A leucine on one loop of the target, a DUF2283 domain-containing protein from the DPANN group, nestles among side chains from a nanobody's framework and CDR3. Beside it lies a face of beta strands, which the nanobody covers with CDR2 and CDR3.

Target sequence: MKTKNLIYNGIGKGVWNYDLKHDILLLKVKNLLYEKSVDIDDYTIHFDPGGLTMGLEIEDASKVLDVSKEALRQISFFRYDILIKGGRIQIKILLLTKSRNKELKLQQDIERVLEQEQTALEVSCSTK

Starting nanobody: EVQLVESGGGLVQPGGSLRLSCAASGFTISTYSVAWFRQAPGKEREFVAESFLGNPIDYGASVVGRFTMSRDDSKNTVYLQMNSLRAEDTAVYYCAAQRLFRRHGFGLYWGQGTLVTVSS

Co-folded model of the target and the binder:
């Protein structure tokens, strides 16, 4: 098992998809390809072959984010930041959306201890 | 067996056109995100185009305006229409299909590639 000293301070351009039927939100870095996933609570983190995070999947997204499903269909901007360091992971999410003609700002800041060793990294993804 | 098979490559004059196909077997391509990449000898793989579900198709800067990607789910096939071809478009073209939703399973599949040669 190899430890990588990877510090990535760039912003990847992102796309998103919301599966209304199953209430699943997927945030993805453009032009990166999937290799593996790690589950943390209601979040699934997708990694590319180089060990960079390339996607973030949220199950039960309306409940996890405490927002209507309709608002998740009208996301105008997202940003996520994932930091893995010292056996811990921090996930920060910012969403801008619209519900009932009001603009909503949604934020999440999750920190957890990893059960298995993961490569240290810092990755950001946003729509812009 | 799960396969992606590219076809439609060949020799073409500068300014000409080719249409590449990426046909899936053993799985339904409509639930996948599909991308085209290309690699010329001695060079790194270059992004060409990506169809991510629910989003506009994204193109690499070197091909935007000349290449058009499309999907035909009834034929389980994705296409890349390449117009106004140039010598620098010479490469092996690959399609890749990926699925990132836990509910549908995770996966990444590559085709074998199809060679496009644009003679100057």
């Amino acid at each position: 098992m190899k430890t990588k000293n990877l510090i990535y301070n760039g912003i990847g351009k992102g796309v998103w998809n919301y599966d209304l039927k199953h209430d699943i939100l997927l945030l993805k870095v453009k032009n990166l390809l999937y290799e593996k996933s790690v589950d943390i609570d209601d979040y699934t983190i997708h990694f590319d072959p180089g060990g960079l995070t390339m996607g973030l999947e949220i199950e039960d997204a309306s409940k996890v984010l405490d927002v209507s499903k309709e608002a998740l269909r009208q996301i105008s901007f997202f940003r996520y930041d994932i930091l893995i360091k010292g056996g811990r992971i921090q996930i920060k999410i910012l969403l801008l959306t619209k519900s009932r003609n009001k603009e909503l700002k949604l934020q999440q800041d999750i920190e957890r201890v990893l059960e298995q060793e993961q490569t240290a990294l810092e990755v950001s993804c946003s729509t812009k | 067996e799960v396969q992606l098979v590219e076809s439609g490559g060949g020799l073409v004059q500068p300014g000409g056109s080719l249409r590449l196909s990426c046909a899936a077997s053993g799985f339904t391509i409509s639930t996948y995100s599909v991308a085209w990449f290309r690699q010329a000898p001695g060079k790194e793989r270059e992004f060409v185009a990506e169809s991510f579900l629910g989003n506009p198709i994204d193109y690499g800067a070197s091909v935007v305006g000349r290449f058009t990607m499309s999907r035909d789910d009834s034929k389980n096939t994705v296409y890349l229409q390449m117009n106004s071809l140039r010598a620098e478009d010479t490469a092996v073209y690959y399609c890749a299909a990926q699925r990132l939703f836990r509910r549908h399973g995770f996966g990444l599949y590559w085709g074998q590639g199809t060679l496009v040669t644009v003679s100057s």

That leucine is L33, with residues numbered sequentially along each chain rather than by an antibody scheme. All structures and effects here are computed predictions, unconfirmed by experiment. Each design makes one substitution in the template, the best nanobody so far, initially the starting sequence.

Q: In CDR3, F101 rests on the target's N17, I24 and L26. What does F101Y do?

A: Expected binding is about the same, and the template stays. Tyrosine keeps those contacts and adds a hydrogen bond to N17, which may only repay the cost of taking its hydroxyl out of water.

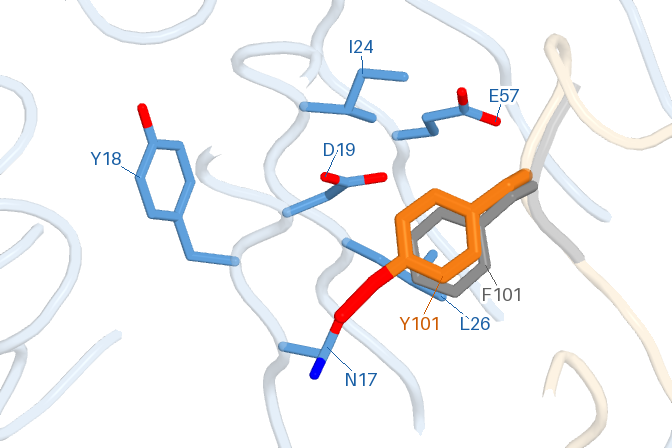
F101Y near target N17, I24 and L26, with the old side chain gray, the new one orange and target residues blue. Each close-up shows one of several predicted models, with close polar atoms joined by dashes; a bond that most other predictions lack is treated as absent in the text.

Q: Also in CDR3, F106 lies against the target's Y34, S37 and H46. How does F106A fare?

A: This design is expected to be a stronger binder and becomes the template. Alanine touches only Y34, while the binder's R102 now reaches target S37. The ring may have been crowding its neighbors.

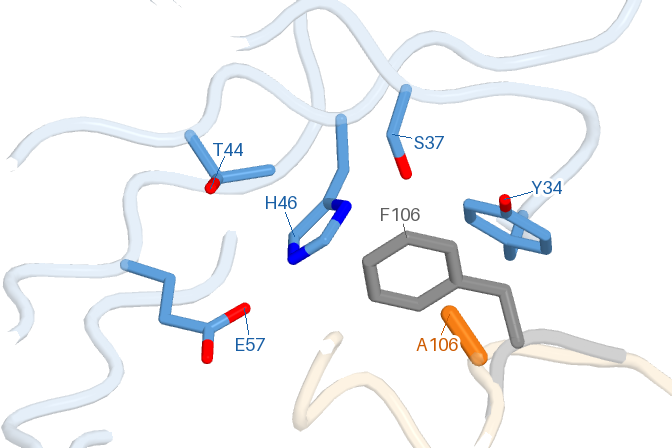
F106A with target Y34, S37 and H46.

Q: L100 in CDR3 sits among the target's L26, K28, Y34 and M54, its backbone hydrogen-bonded to H46. What follows from L100G?

A: A much weaker binder is expected, so leucine stays. No reliable bound arrangement emerges. Glycine probably leaves this largely hydrophobic patch uncovered and loosens the loop.

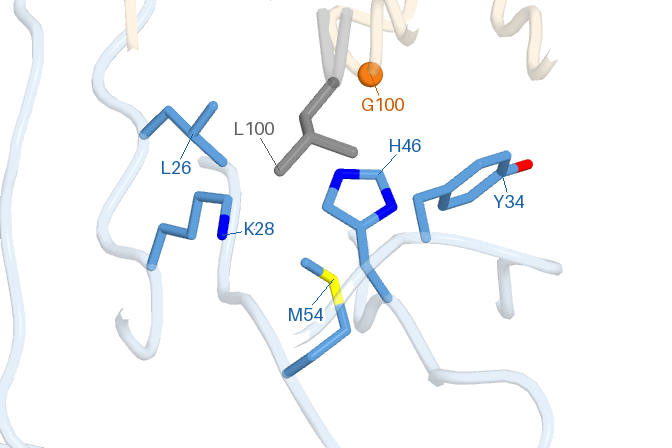
L100G with target L26, K28, Y34, H46 and M54.

Q: What about L100H, at the same leucine over target L26, K28, Y34 and M54?

A: The design is expected to be a weaker binder and is set aside. Histidine meets L26 and K28 but loses Y34, M54 and the bond to H46, and the binder's R102 leaves target S37. A flat, polar ring seems to fit less well than branched leucine.

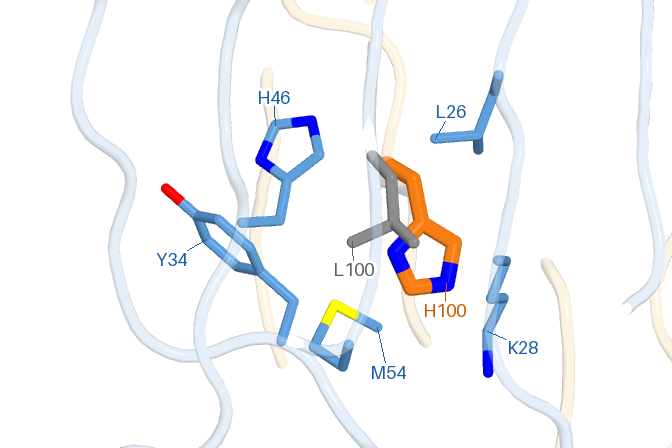
L100H with target L26, K28, Y34 and M54.

Q: E50 in CDR2 forms a salt bridge with target K28 and a hydrogen bond to the backbone of target N31. How does E50S compare?

A: Weaker binding is expected, and the template keeps glutamate. Serine makes no lasting contact with the target, presumably being too short, and has no charge to pair with the lysine.

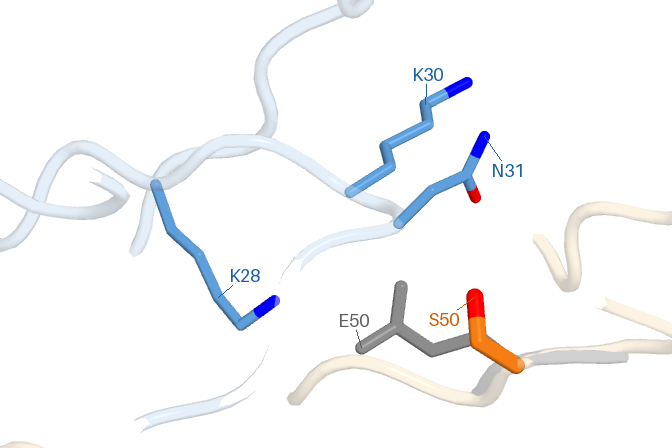
E50S with target K28, K30 and N31.

Q: G107 in CDR3 just grazes the target's Y34. What happens with G107F?

A: The result is expected to be a far weaker binder and is dropped. The complex cannot be modelled with confidence, so the cause is uncertain, but there may be no room for a large ring.

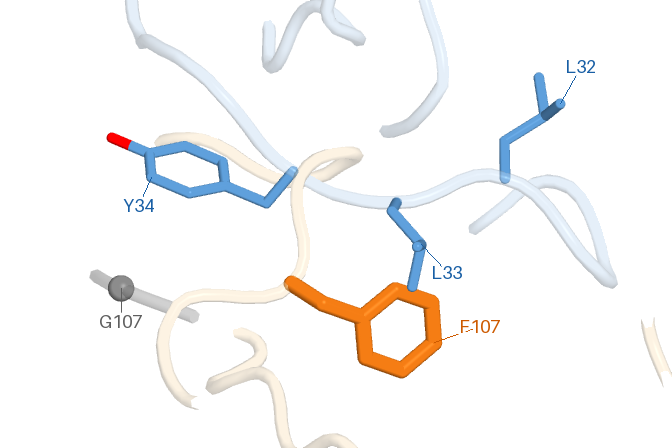
G107F laid onto the template's pose, with target L32, L33 and Y34.

Q: L53 in CDR2 hydrogen-bonds through its backbone to target N17. What is the effect of L53M?

A: Predicted binding is essentially unchanged, as is the template. Methionine keeps the bond, which makes sense for a contact that does not use the side chain.

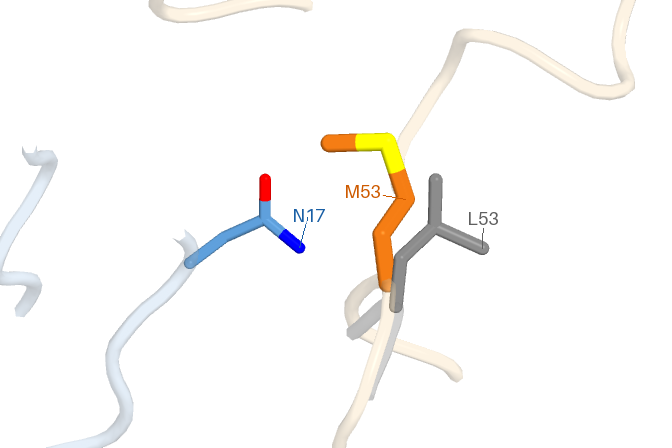
L53M beside target N17.

Q: F52 in CDR2 spreads across the target's V15, W16, N17, L26 and K28. Where does F52R lead?

A: It is expected to give a much weaker binder, so phenylalanine remains. The prediction settles on no convincing pose. Arginine likely forfeits the ring's broad nonpolar contact while bringing positive charge close to K28.

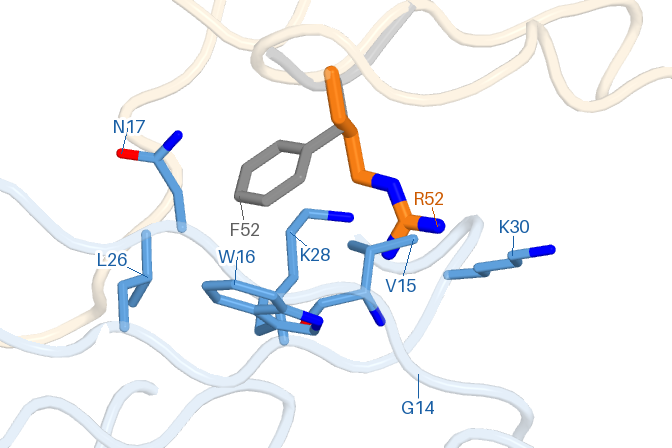
F52R laid onto the template's pose, with target V15, W16, N17, L26 and K28.

Q: R103 in CDR3 leans on the target's H22 and I24. How does R103Y do?

A: A binder of similar strength is expected, and the template stands. Tyrosine retains both contacts and adds a hydrogen bond to target D19. Either side chain apparently covers this spot adequately.

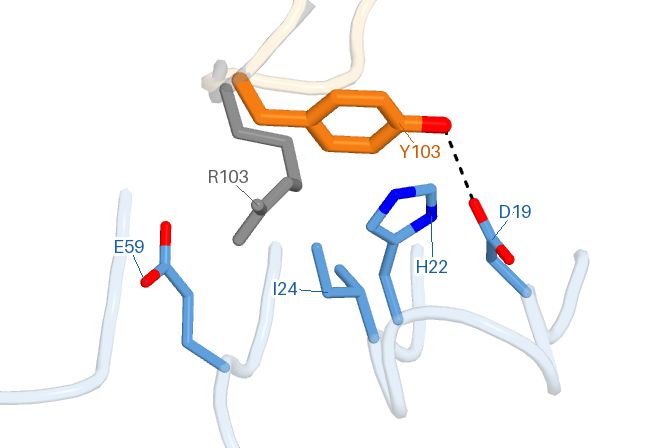
R103Y with target D19, H22 and I24.

Q: H104 in CDR3 only brushes the target's D19 and H22. What comes of H104F?

A: The expectation is a stronger binder, which becomes the template. Phenylalanine settles against H22, and this ring contact may explain the gain, though other contacts shift too. The binder's L53 now presses on target N17, its F101 leaves N17 and D19, and its R103 leaves I24.

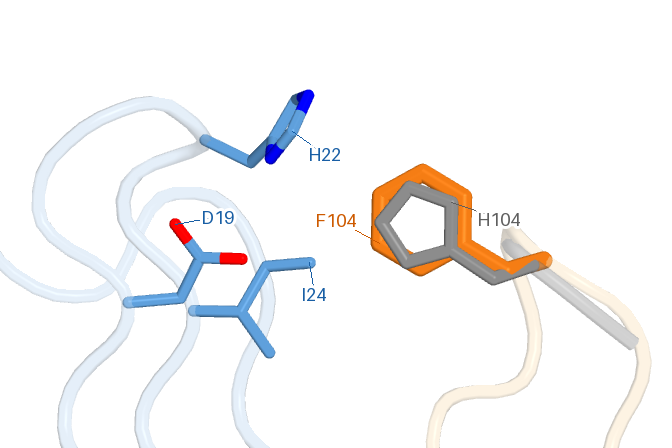
H104F with target D19, H22 and I24.

Q: Back at G107, which skims target Y34, what does G107A do?

A: Expected strength hardly moves, and glycine is kept. Alanine touches Y34 just as lightly, while the binder's L53 eases off target N17. Taken with G107F, this suggests room for a methyl group but not a ring.

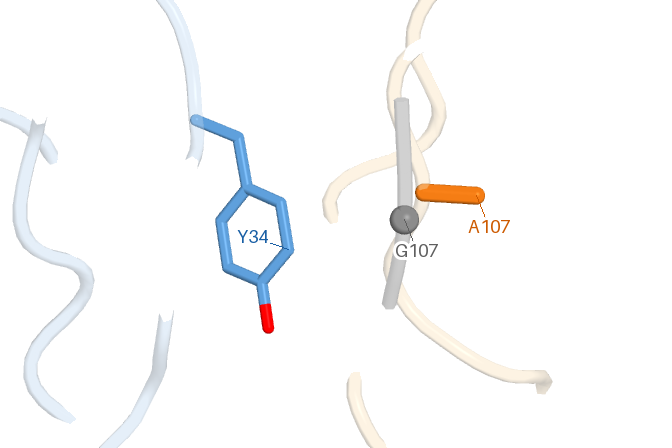
G107A beside target Y34.

Q: S33 in the binder's CDR1 has no consistent contact with the target. How does S33D turn out?

A: The design is expected to be neither stronger nor weaker and is not adopted. Aspartate makes no lasting contact either, even with target K28 nearby. Elsewhere, the binder's F101 regains target D19 and its L53 rests less on N17.

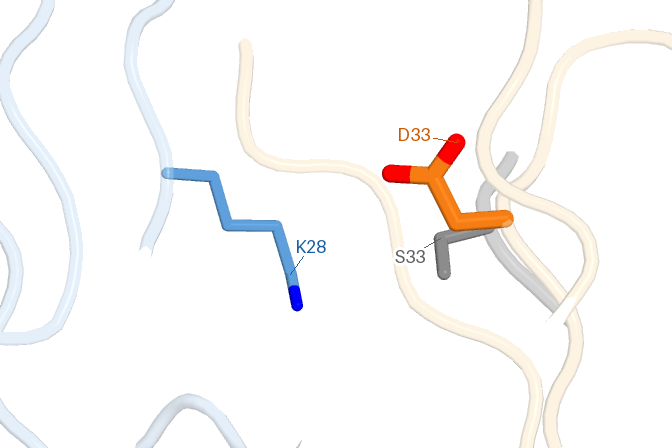
S33D near target K28.

Q: What happens with F52Y, at the CDR2 ring covering target V15, W16, N17, L26 and K28?

A: A weaker binder is expected, leaving the template as it is. Tyrosine loses L26 but keeps the rest. The binder's F101 returns to target N17 and its R103 to I24, while its L53 no longer rests on N17. The hydroxyl may nudge the ring off L26; as with arginine, added polarity seems unwelcome.

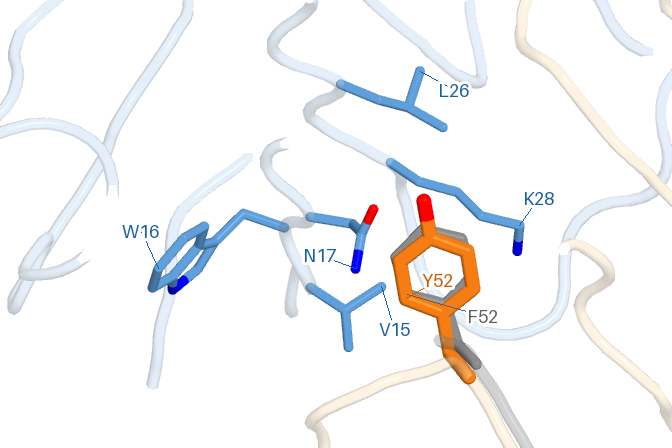
F52Y with target V15, W16, N17, L26 and K28.

Q: The binder's F101 now lies on target I24 and L26. What does F101S do?

A: This is expected to be a stronger binder, and it takes over as the template. Serine merely grazes target H46 and E57, but the binder's R102 now lies against target D39 and hydrogen-bonds to the backbones of D41 and Y43. R102 leaves S37, L100 loses its bond to H46, and L53 eases off N17. Removing the ring, which tyrosine retained, may let CDR3 seat R102 better.

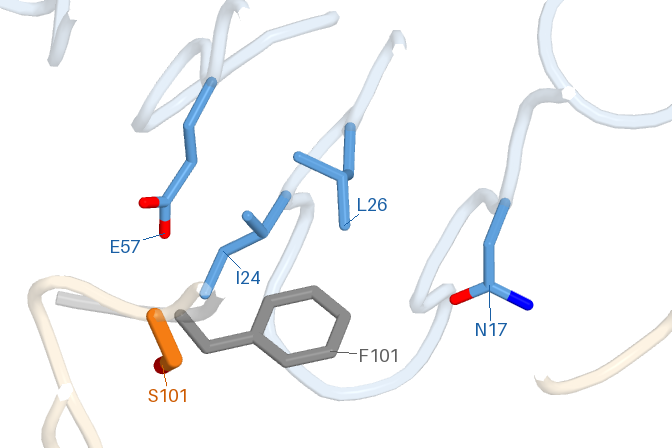
F101S with target N17, I24, L26 and E57.

Q: G54 in CDR2 makes only glancing contact with target N17. How does G54R fare?

A: No real change in binding is expected, so glycine stays. Arginine finds no steady partner and probably points into solvent. The binder's L53 and D58 gain packing against target N17 and K30, respectively, with no evident benefit.

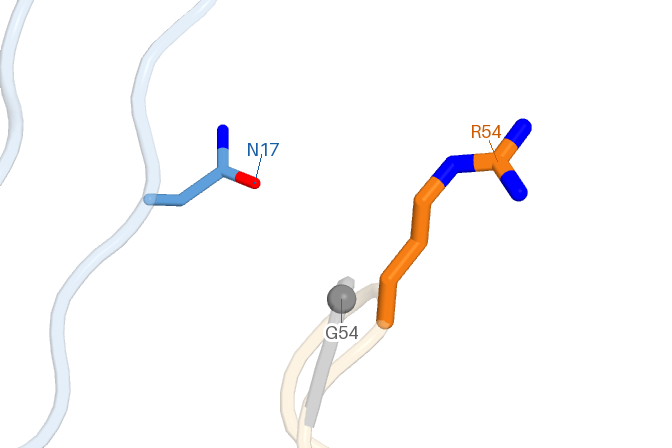
G54R near target N17.

Q: The binder's L100 now contacts target L26, K28, Y34, H46 and M54. What follows from L100E?

A: The design is expected to be a weaker binder and is not kept. Glutamate preserves those contacts and forms a salt bridge with K28, and the backbone of the binder's R103 bonds to target E59. However, R102 loses its hydrogen bonds to target D41, Y43 and T44. Burying a charge in this patch probably costs more than the bridge returns.

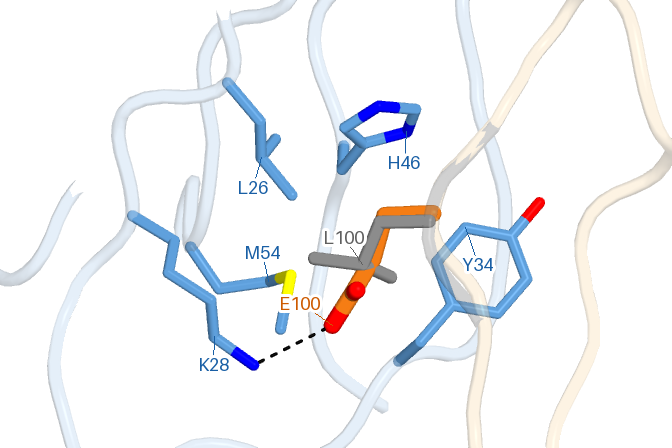
L100E with target L26, K28, Y34, H46 and M54.

Q: The binder's F104 rests against target H22. What does F104H do?

A: Predicted binding is about level, and the template keeps phenylalanine. Histidine makes only slight contact with H22. The earlier advantage of phenylalanine may depend on the rest of the loop, since F101S has been introduced in between; the contacts do not settle this.

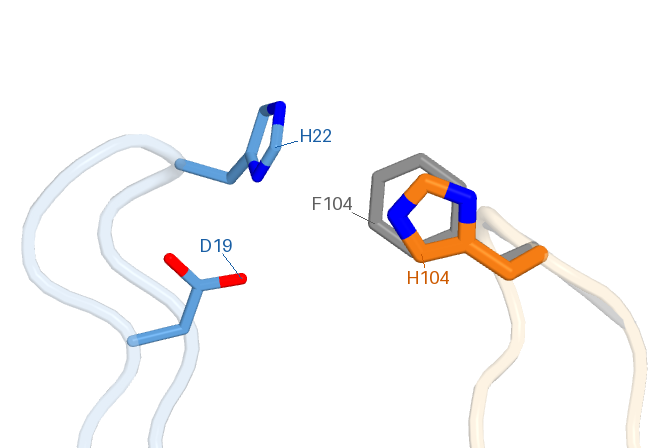
F104H with target D19 and H22.

The best design carries F101S, H104F and F106A, all in CDR3. It is expected to be a much stronger binder than the starting nanobody, though its modelled interface is only moderately confident.

Final nanobody: EVQLVESGGGLVQPGGSLRLSCAASGFTISTYSVAWFRQAPGKEREFVAESFLGNPIDYGASVVGRFTMSRDDSKNTVYLQMNSLRAEDTAVYYCAAQRLSRRFGAGLYWGQGTLVTVSS

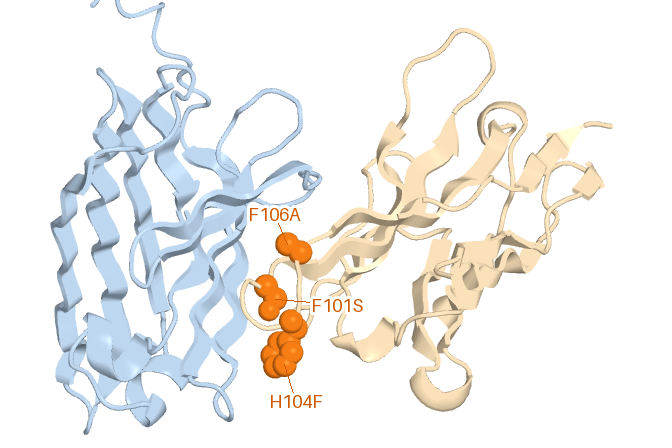
The final complex, with the target pale blue, the binder pale orange and the side chains that differ from the start as orange spheres.

For this target, the predictions favor nonpolar side chains on the strand face: leucine at binder position 100, over target L26, Y34 and M54, and phenylalanine at 52, across target V15, W16, N17 and L26. They also favor glutamate at 50, paired with target K28. In the final model, the binder's R102 ties into target D39 and nearby polar groups, and its F37, Q98, L108 and W110 surround target L33, though none of these positions was varied.

Within CDR3, the predictions favor small residues at 101 and 106, with glycine or alanine at 107. Phenylalanine at 104 helps in one setting only, and positions 33, 53, 54 and 103 tolerate the substitutions tried. They argue against glycine, histidine or glutamate at 100, added polarity at 52, losing the acid at 50, and a bulky ring at 107.